The site on this bacterial BlaI/MecI/CopY family transcriptional regulator posed a problem of mixed chemistry. Its largely helical surface set aromatic and aliphatic side chains among lysines, arginine and glutamate, so a binder had to cover the greasy groups while leaving the charged ones water or a partner. The binder was a 116-residue nanobody, numbered here sequentially along the chain. All structures and binding effects described are model predictions, not experimental findings.

Target sequence: MDKNVPELSKSEYDILRILWKQGELTVREVHDSLKGTRKWAYSTTKTMMDRMARKKYLERRPFHRIYLYKPLISKPQGIMKWVEFFADRVLEMDISSTVALFGKTDSLNSEEIEELIRLLETSGNNKDK

Starting nanobody: QVQLQESGGGLVQPGGSLRLSCAASGDISEYLLLGWYRQSPGKQRELVATISGDGVTLHVYSVKGRFTISRENAKNAWYLQMNSLKPEDTGVYYCHAFDFDLNESWGQGTQVTVSS

A model of the two together, with the target as the first chain:
């Protein structure tokens, strides 16, 4: 297993998707974006984001009297496990099309596709784990 | 997990059409992928088509241009429109849901038979 590929929960993935699309945000901004996906209290969103910062999935930095959060997990890293699992079930995958299935954002750019391919090749060497 | 129920299978002539429906007992917006698989006699279950929460679709080559997957989140349902059916499309069709924790849910299957 590639040690740099986290196993994300749905909650963690939902938060990362917002940050991948919108960039660096406060807890309030992420919380407001989650209203269509999650029915959490604000304090739940804050607890989740602070936990993710401790796990080094997010970087938390002070800005005036609040914190801003940005993702430390790239989009390829965040979806690699799901792509790998799905690929094992479909022998003739179009990688770029398959990757697009897992994101709420548009398909990966060419650099992100290259990163995902590298991660999958490394993970392929570890499939016997 | 979510309970899935297929409907719309049956016997149809070559060149005909069928529309399969999958009804889910829970909120389908909670899943990464929704899909349809099929199992032909003497073969393993294989992917036919899948659709993401964002509506991105993938169809396997053998059905591309003939089958179309779609979803209706408000009805907790998704569909497979099957046109220009061929005898090789015969099999049991299963709806499938795949979540973020790598869990899968399957329906019980519906028979599709393409024969004159």
């Amino acid at each position: 297993m590639d040690k740099n590929v986290p196993e994300l929960s749905k909650s963690e993935y939902d938060i990362l998707r917002i940050l991948w699309k919108q960039g660096e945000l406060t807890v309030r901004e992420v919380h407001d974006s989650l209203k269509g996906t999650r029915k959490w209290a604000y304090s739940t969103t804050k607890t989740m984001m602070d936990r993710m910062a401790r796990k080094k999935y997010l970087e938390r930095r002070p800005f005036h009297r609040i914190y801003l959060y940005k993702p430390l997990i790239s989009k390829p890293q965040g979806i690699m496990k799901w792509v790998e699992f799905f690929a094992d079930r479909v022998l003739e995958m179009d990688i770029s099309s398959t990757v697009a299935l897992f994101g709420k954002t548009d398909s990966l750019n060419s650099e992100e596709i290259e990163e995902l391919i590298r991660l999958l090749e490394t993970s392929g060497n570890n499939k016997d784990k | 997990q979510v309970q899935l129920q297929e409907s719309g299978g049956g016997l149809v002539q070559p060149g005909g059409s069928l529309r399969l429906s999958c009804a889910a007992s829970g909120d389908i917006s909670e899943y990464l992928l929704l899909g349809w698989y099929r199992q032909s006699p003497g073969k393993q279950r294989e992917l036919v088509a899948t659709i993401s929460g964002d509506g991105v679709t993938l169809h396997v080559y053998s059905v591309k241009g003939r089958f179309t997957i779609s979803r209706e989140n408000a009805k907790n349902a998704w569909y497979l429109q099957m046109n220009s059916l061929k005898p090789e499309d015969t099999g049991v069709y299963y709806c499938h849901a795949f979540d973020f924790d790598l869990n899968e849910s399957w329906g019980q299957g519906t028979q599709v038979t393409v024969s004159s």

At the start, the nanobody's CDR3 loop lay against target Trp82 and Phe85, CDR1 reached target Phe86 and Phe102, and CDR2 gathered around target Leu101. Each round made one mutation in the parent, the best nanobody up to that point.

## Round 1: position 100

Tryptophan in place of Phe100, in CDR3, was predicted to disfavor binding. The phenylalanine had rested against target Lys10, Tyr13 and Trp82, with a backbone hydrogen bond to Trp82. The variant could not be placed reliably, perhaps because the larger indole did not fit among those residues, and Phe100 stayed.

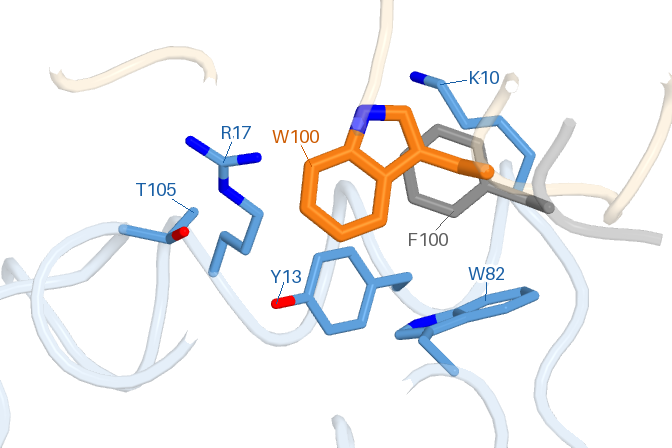
Tryptophan (orange) in place of Phe100 (gray), with target Lys10, Tyr13 and Trp82 in blue. Dashes in these pictures mark polar contacts in a single prediction; only those that persist from model to model count as bonds in the text.

## Round 2: position 50

With glutamate in place of Thr50, in CDR2, predicted binding worsened. Threonine had only grazed target Phe86 and Leu101, and the variant gave no dependable complex. A carboxylate beside those nonpolar groups would plausibly lose water without adequate compensation. Thr50 was kept.

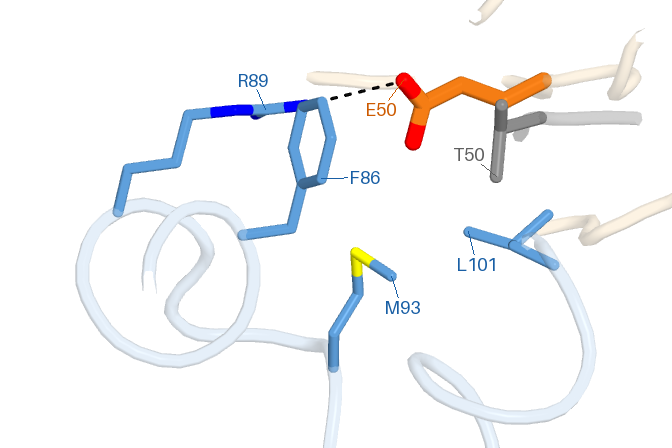
Glutamate in place of Thr50, with target Phe86, Arg89, Met93 and Leu101.

## Round 3: position 102

According to the prediction, the variant with isoleucine in place of Leu102 bound better than the parent. This CDR3 side chain kept its contacts with target Trp82 and Phe85 and added Lys81. Elsewhere, binder Tyr37 gained a hydrogen bond to target Arg89, and contact with target Val90 passed from binder Leu47 to Leu58. The two side chains are isomers, so the benefit probably came from shape, with branching nearer the backbone suiting this helix face. Ile102 was carried forward.

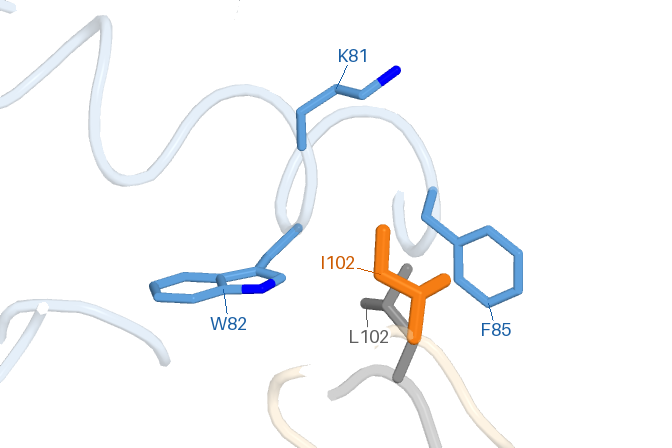
Isoleucine in place of Leu102, with target Lys81, Trp82 and Phe85.

## Round 4: position 102

Set against the new parent, the variant with phenylalanine in place of Ile102 was expected to bind far more weakly. Isoleucine's fit against target Lys81, Trp82 and Phe85 gave way to an uncertain arrangement. Hydrophobicity alone seemed insufficient, and the rigid ring may have been too large. Ile102 remained.

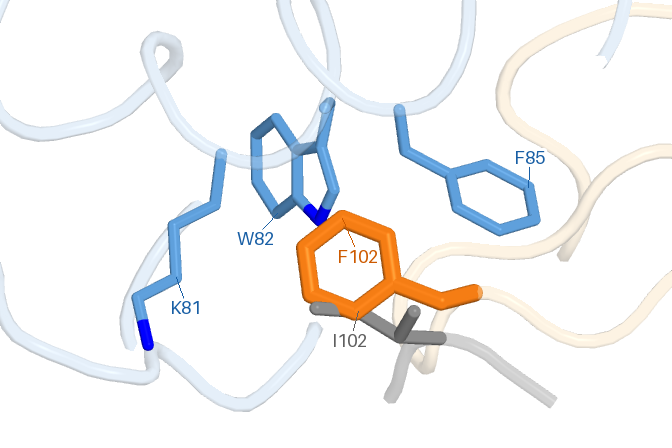
Phenylalanine in place of Ile102, with target Lys81, Trp82 and Phe85.

## Round 5: position 32

Isoleucine in place of Leu32, in CDR1, brought a predicted gain in complex formation. Leucine had touched target Trp82 and Phe102, whereas isoleucine touched only Trp82. The backbone of binder Phe100 gained a hydrogen bond to target Lys81, but binder Tyr37 lost its bond to target Arg89, and binder Thr50 and Val56 lost contact with target Leu101 and Ala100, respectively. Better seating of CDR3 may have outweighed these losses, though the contacts did not clearly explain the result. Ile32 joined the parent.

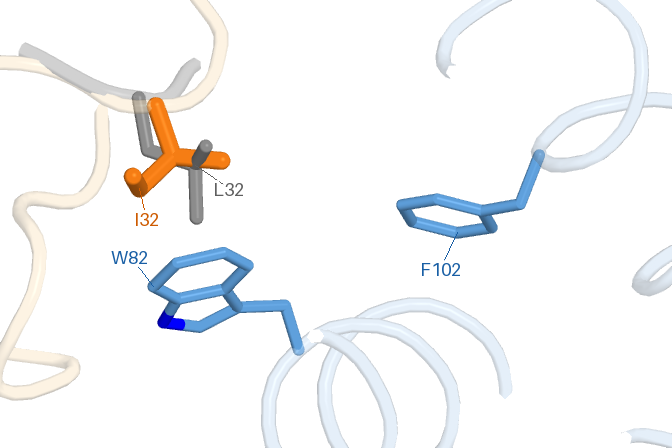
Isoleucine in place of Leu32, with target Trp82 and Phe102.

## Round 6: position 99

Glutamate in place of Asp99, within CDR3, strongly disfavored binding in the model. Aspartate had made only glancing contact with target Trp82, and the variant had no well-defined placement. Since the charge was unchanged, the extra methylene may have disturbed the loop's shape. Asp99 was retained.

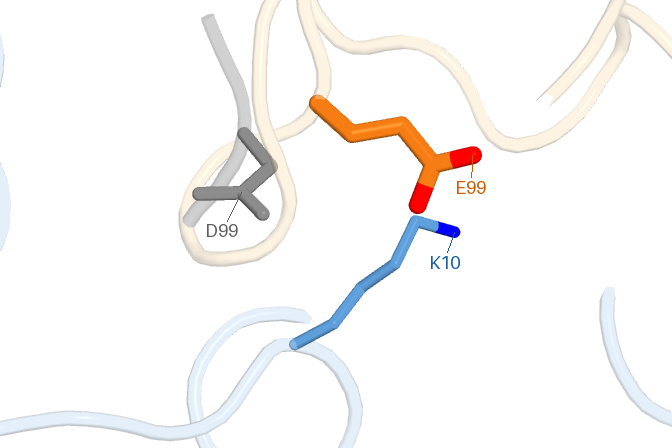
Glutamate in place of Asp99, with target Lys10.

## Round 7: position 102

For glycine in place of Ile102, computed binding worsened sharply, and no reliable complex emerged. Glycine removed the side chain that had covered target Lys81, Trp82 and Phe85, and probably loosened the loop as well. The parent was unchanged.

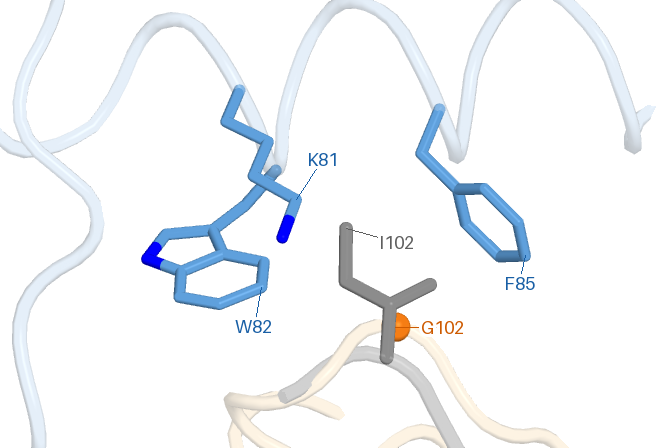
Glycine in place of Ile102, with target Lys81, Trp82 and Phe85.

## Round 8: position 102

The variant with glutamine in place of Ile102 was predicted to bind far worse than the parent, and its position on the target was unresolved. A polar amide was presumably a poor substitute for hydrocarbon against target Trp82 and Phe85. Taken together, the residues tried here suggested a need for a medium-sized aliphatic group, and isoleucine stayed.

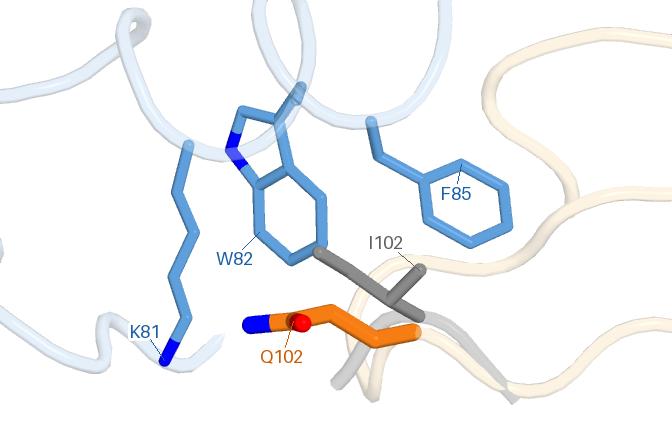
Glutamine in place of Ile102, with target Lys81, Trp82 and Phe85.

## Round 9: position 32

Compared with the parent, phenylalanine in place of Ile32 gave much weaker modelled binding. Isoleucine had leaned on target Trp82, while the variant found no convincing fit. Several CDR3 side chains shared that tryptophan, so there may have been room for leucine or isoleucine but not for a ring. Ile32 was kept.

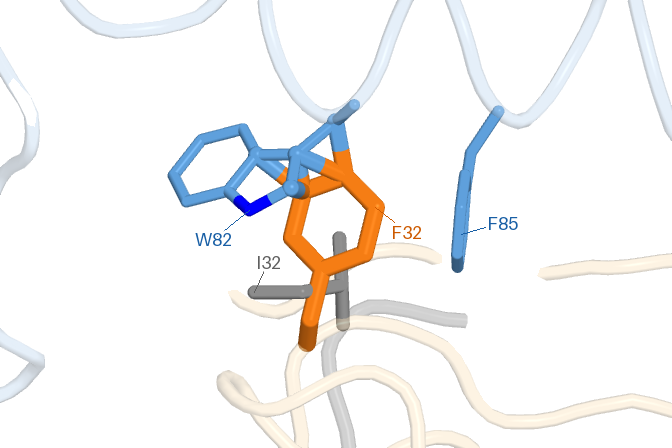
Phenylalanine in place of Ile32, with target Trp82 and Phe85.

## Round 10: position 100

Glycine in place of Phe100 meant a large predicted loss in complex formation. In the parent, this residue contacted target Ser9, Lys10, Tyr13 and Trp82, and its backbone hydrogen-bonded to Lys81 and Trp82. The variant could not be positioned with confidence. With tryptophan also disfavored, a phenyl ring appeared well sized to bridge these two stretches of the target, and it was retained.

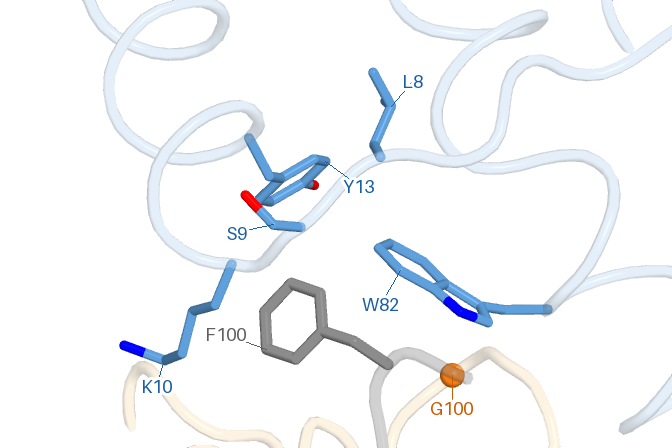
Glycine in place of Phe100, laid onto the parent's pose, with target Leu8, Ser9, Lys10, Tyr13 and Trp82.

## Round 11: position 101

Phenylalanine in place of Asp101, in CDR3, was computed to disfavor binding heavily. Aspartate had just brushed target Lys81, and the ring merely brushed target Lys10. Such marginal contacts did not account for the effect, although an exposed loop position may suit a small polar residue. Asp101 stayed.

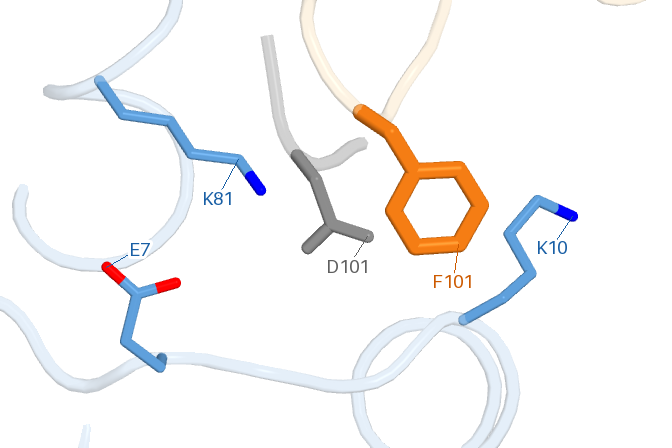
Phenylalanine in place of Asp101, with target Glu7, Lys10 and Lys81.

## Round 12: position 33

When tyrosine stood in place of Leu33, in CDR1, predicted binding worsened. Leucine had reached both Phe86 and Phe102 of the target, but tyrosine kept only Phe102. The flat, hydroxyl-bearing ring apparently could not span the two phenylalanines as the branched chain had. Leu33 remained.

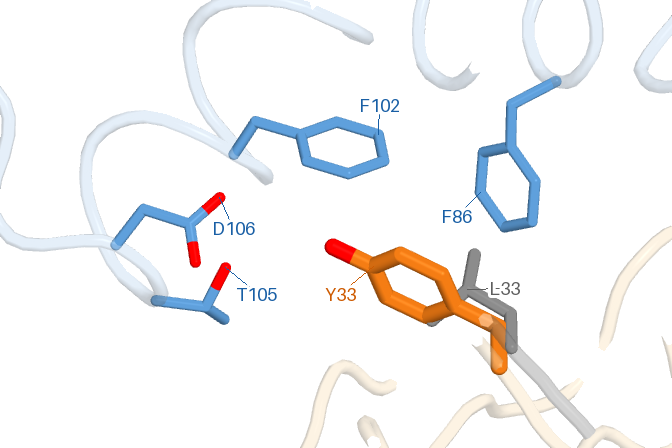
Tyrosine in place of Leu33, with target Phe86, Phe102, Thr105 and Asp106.

## Round 13: position 103

By the model's estimate, the variant with aspartate in place of Asn103 bound far worse than the parent. This CDR3 asparagine had no persistent contact with the target and the variant gave no trustworthy structure, so contacts offered no explanation. Another negative charge among binder Asp99, Asp101 and Glu104 may have strained the loop. Asn103 was kept.

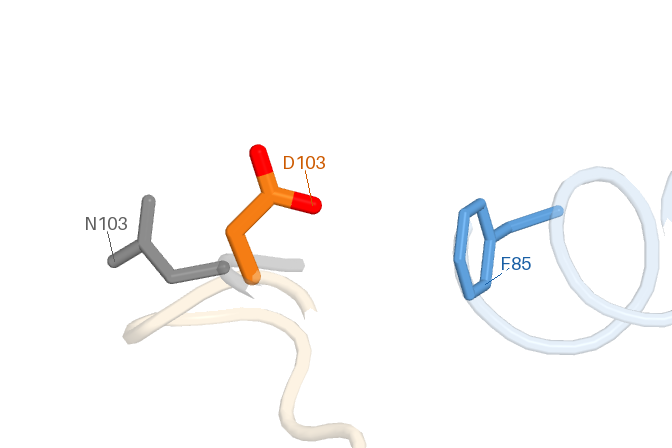
Aspartate in place of Asn103, laid onto the parent's pose, with target Phe85.

## Round 14: position 98

Relative to the parent, the variant with histidine in place of Phe98 was expected to bind much more weakly. The CDR3 phenylalanine had nestled against target Trp82 and Phe85, and with histidine the binding geometry became uncertain. A smaller, more polar ring probably matched that aromatic patch poorly. Phe98 stayed.

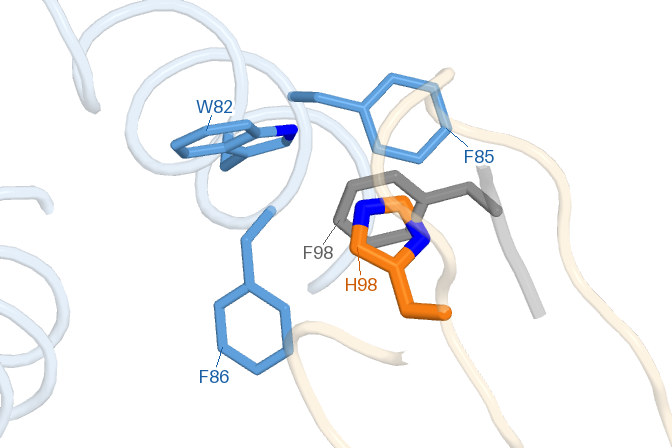
Histidine in place of Phe98, with target Trp82, Phe85 and Phe86.

## Round 15: position 54

Alanine in place of Asp54, in CDR2, produced a large computed gain in complex formation. Aspartate, which began with a hydrogen bond to the backbone of target Lys104, formed a salt bridge with target Arg17 in this parent. Alanine instead sat against target Thr105. Binder Leu58 also gained contacts with target Phe86 and Met93, and binder Val60 reached Met93.

An exposed salt bridge often repays little of the cost of stripping water from its charges. The small methyl group may have avoided that cost and let CDR2 settle onto the hydrophobic surface. Ala54 was carried forward.

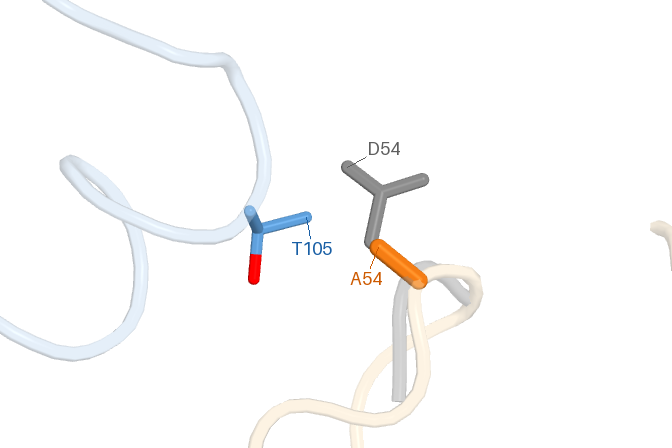
Alanine in place of Asp54, with the earlier binder laid onto the new pose beside target Thr105.

## Round 16: position 54

Tyrosine in place of Ala54 was predicted to disfavor binding strongly. The packing against target Thr105 was replaced by faint contacts with target Tyr13, Arg17 and Phe102. Binder Ser52 moved its hydrogen bond from target Thr105 to the backbone of Leu101, and binder Glu30 lost its salt bridge with target Lys10. New packing by binder Ile32 and Thr50 evidently did not compensate. The position seemed to prefer a small neutral group, and Ala54 remained.

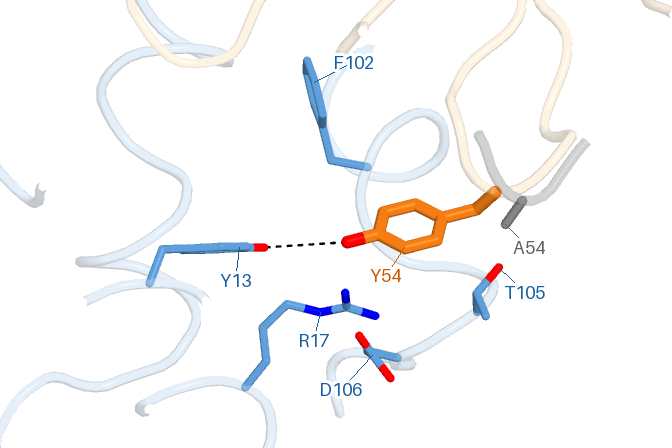
Tyrosine in place of Ala54, with target Tyr13, Arg17, Phe102 and Thr105.

## Round 17: position 58

With valine in place of Leu58, in CDR2, modelled binding worsened. Leucine had spanned target Phe86, Met93 and Leu101, whereas valine met Leu101 and Lys104, and the nanobody shifted. Binder Leu33 exchanged target Leu101 for Thr105, and binder Tyr37 exchanged target Arg89 for Val90. Valine was probably too short to reach across the hydrophobic patch, and Leu58 was kept.

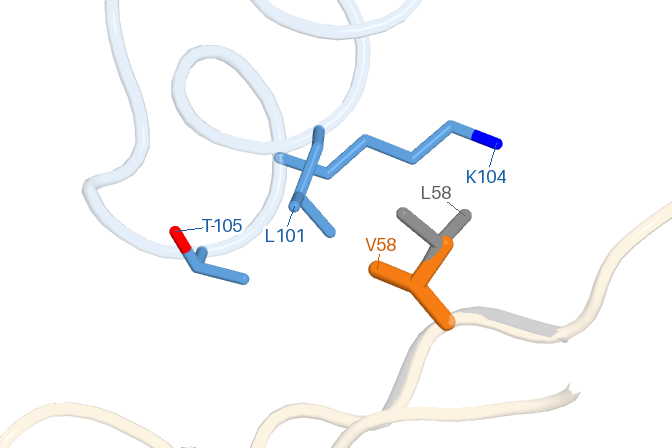
Valine in place of Leu58, with the earlier binder laid onto the new pose beside target Leu101, Lys104 and Thr105.

## Round 18: position 98

According to the prediction, the variant with leucine in place of Phe98 bound far worse than the parent. Leucine held on to target Phe85 but lost Trp82. Binder Glu30 also lost its salt bridge with target Lys10, and binder Leu58 traded target Phe86 for Ser97. Alongside the histidine result, this suggested that both the reach and the nonpolar face of a phenyl ring mattered. Phe98 was retained.

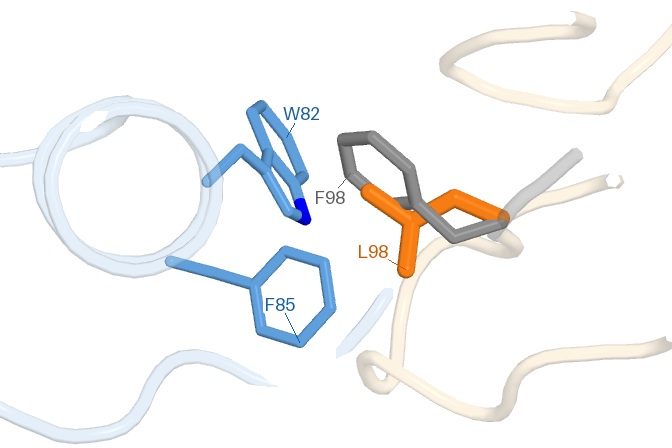
Leucine in place of Phe98, with target Trp82 and Phe85.

## The resulting design

The best design carried isoleucine in place of Leu32, alanine in place of Asp54 and isoleucine in place of Leu102. Its complex was modelled with confidence, and its predicted binding was far better than that of the starting nanobody.

Final nanobody: QVQLQESGGGLVQPGGSLRLSCAASGDISEYILLGWYRQSPGKQRELVATISGAGVTLHVYSVKGRFTISRENAKNAWYLQMNSLKPEDTGVYYCHAFDFDINESWGQGTQVTVSS

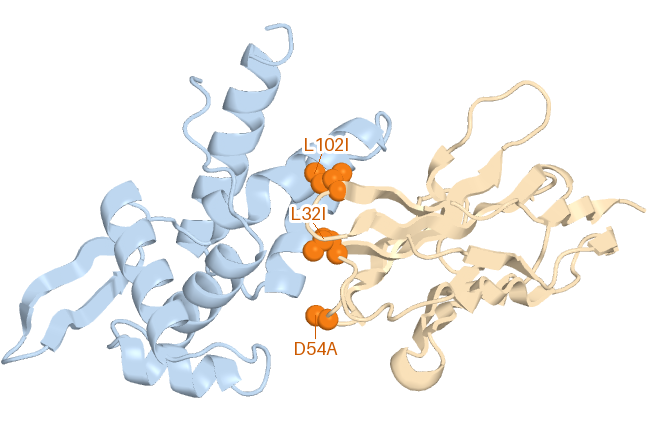
The final complex, with the target in pale blue, the nanobody in pale orange and the mutated side chains Ile32, Ala54 and Ile102 as orange spheres.

The predictions favored a closely fitted hydrophobic interface. Around target Trp82 and Phe85, they preferred phenylalanine at binder positions 98 and 100 and isoleucine at 32 and 102. Over target Phe86, Met93, Leu101 and Phe102, they preferred leucine at binder positions 33 and 58, and beside target Thr105 a small, uncharged alanine at binder position 54. Polar contacts, untested by mutation, completed the interface: salt bridges from binder Glu30 and Glu104 to target Lys10 and Arg89, respectively, and a hydrogen bond from binder Ser52 to target Thr105.

On the binder, the predictions argued against added aromatic bulk at positions 32, 33, 54, 100 and 102, smaller side chains at 58, 98, 100 and 102, more polar ones at 98 and 102, and a negative charge at 50. They also favored leaving Asp99, Asp101 and Asn103 in place, since each CDR3 mutation tried there was costly even though those residues made little or no contact with the target.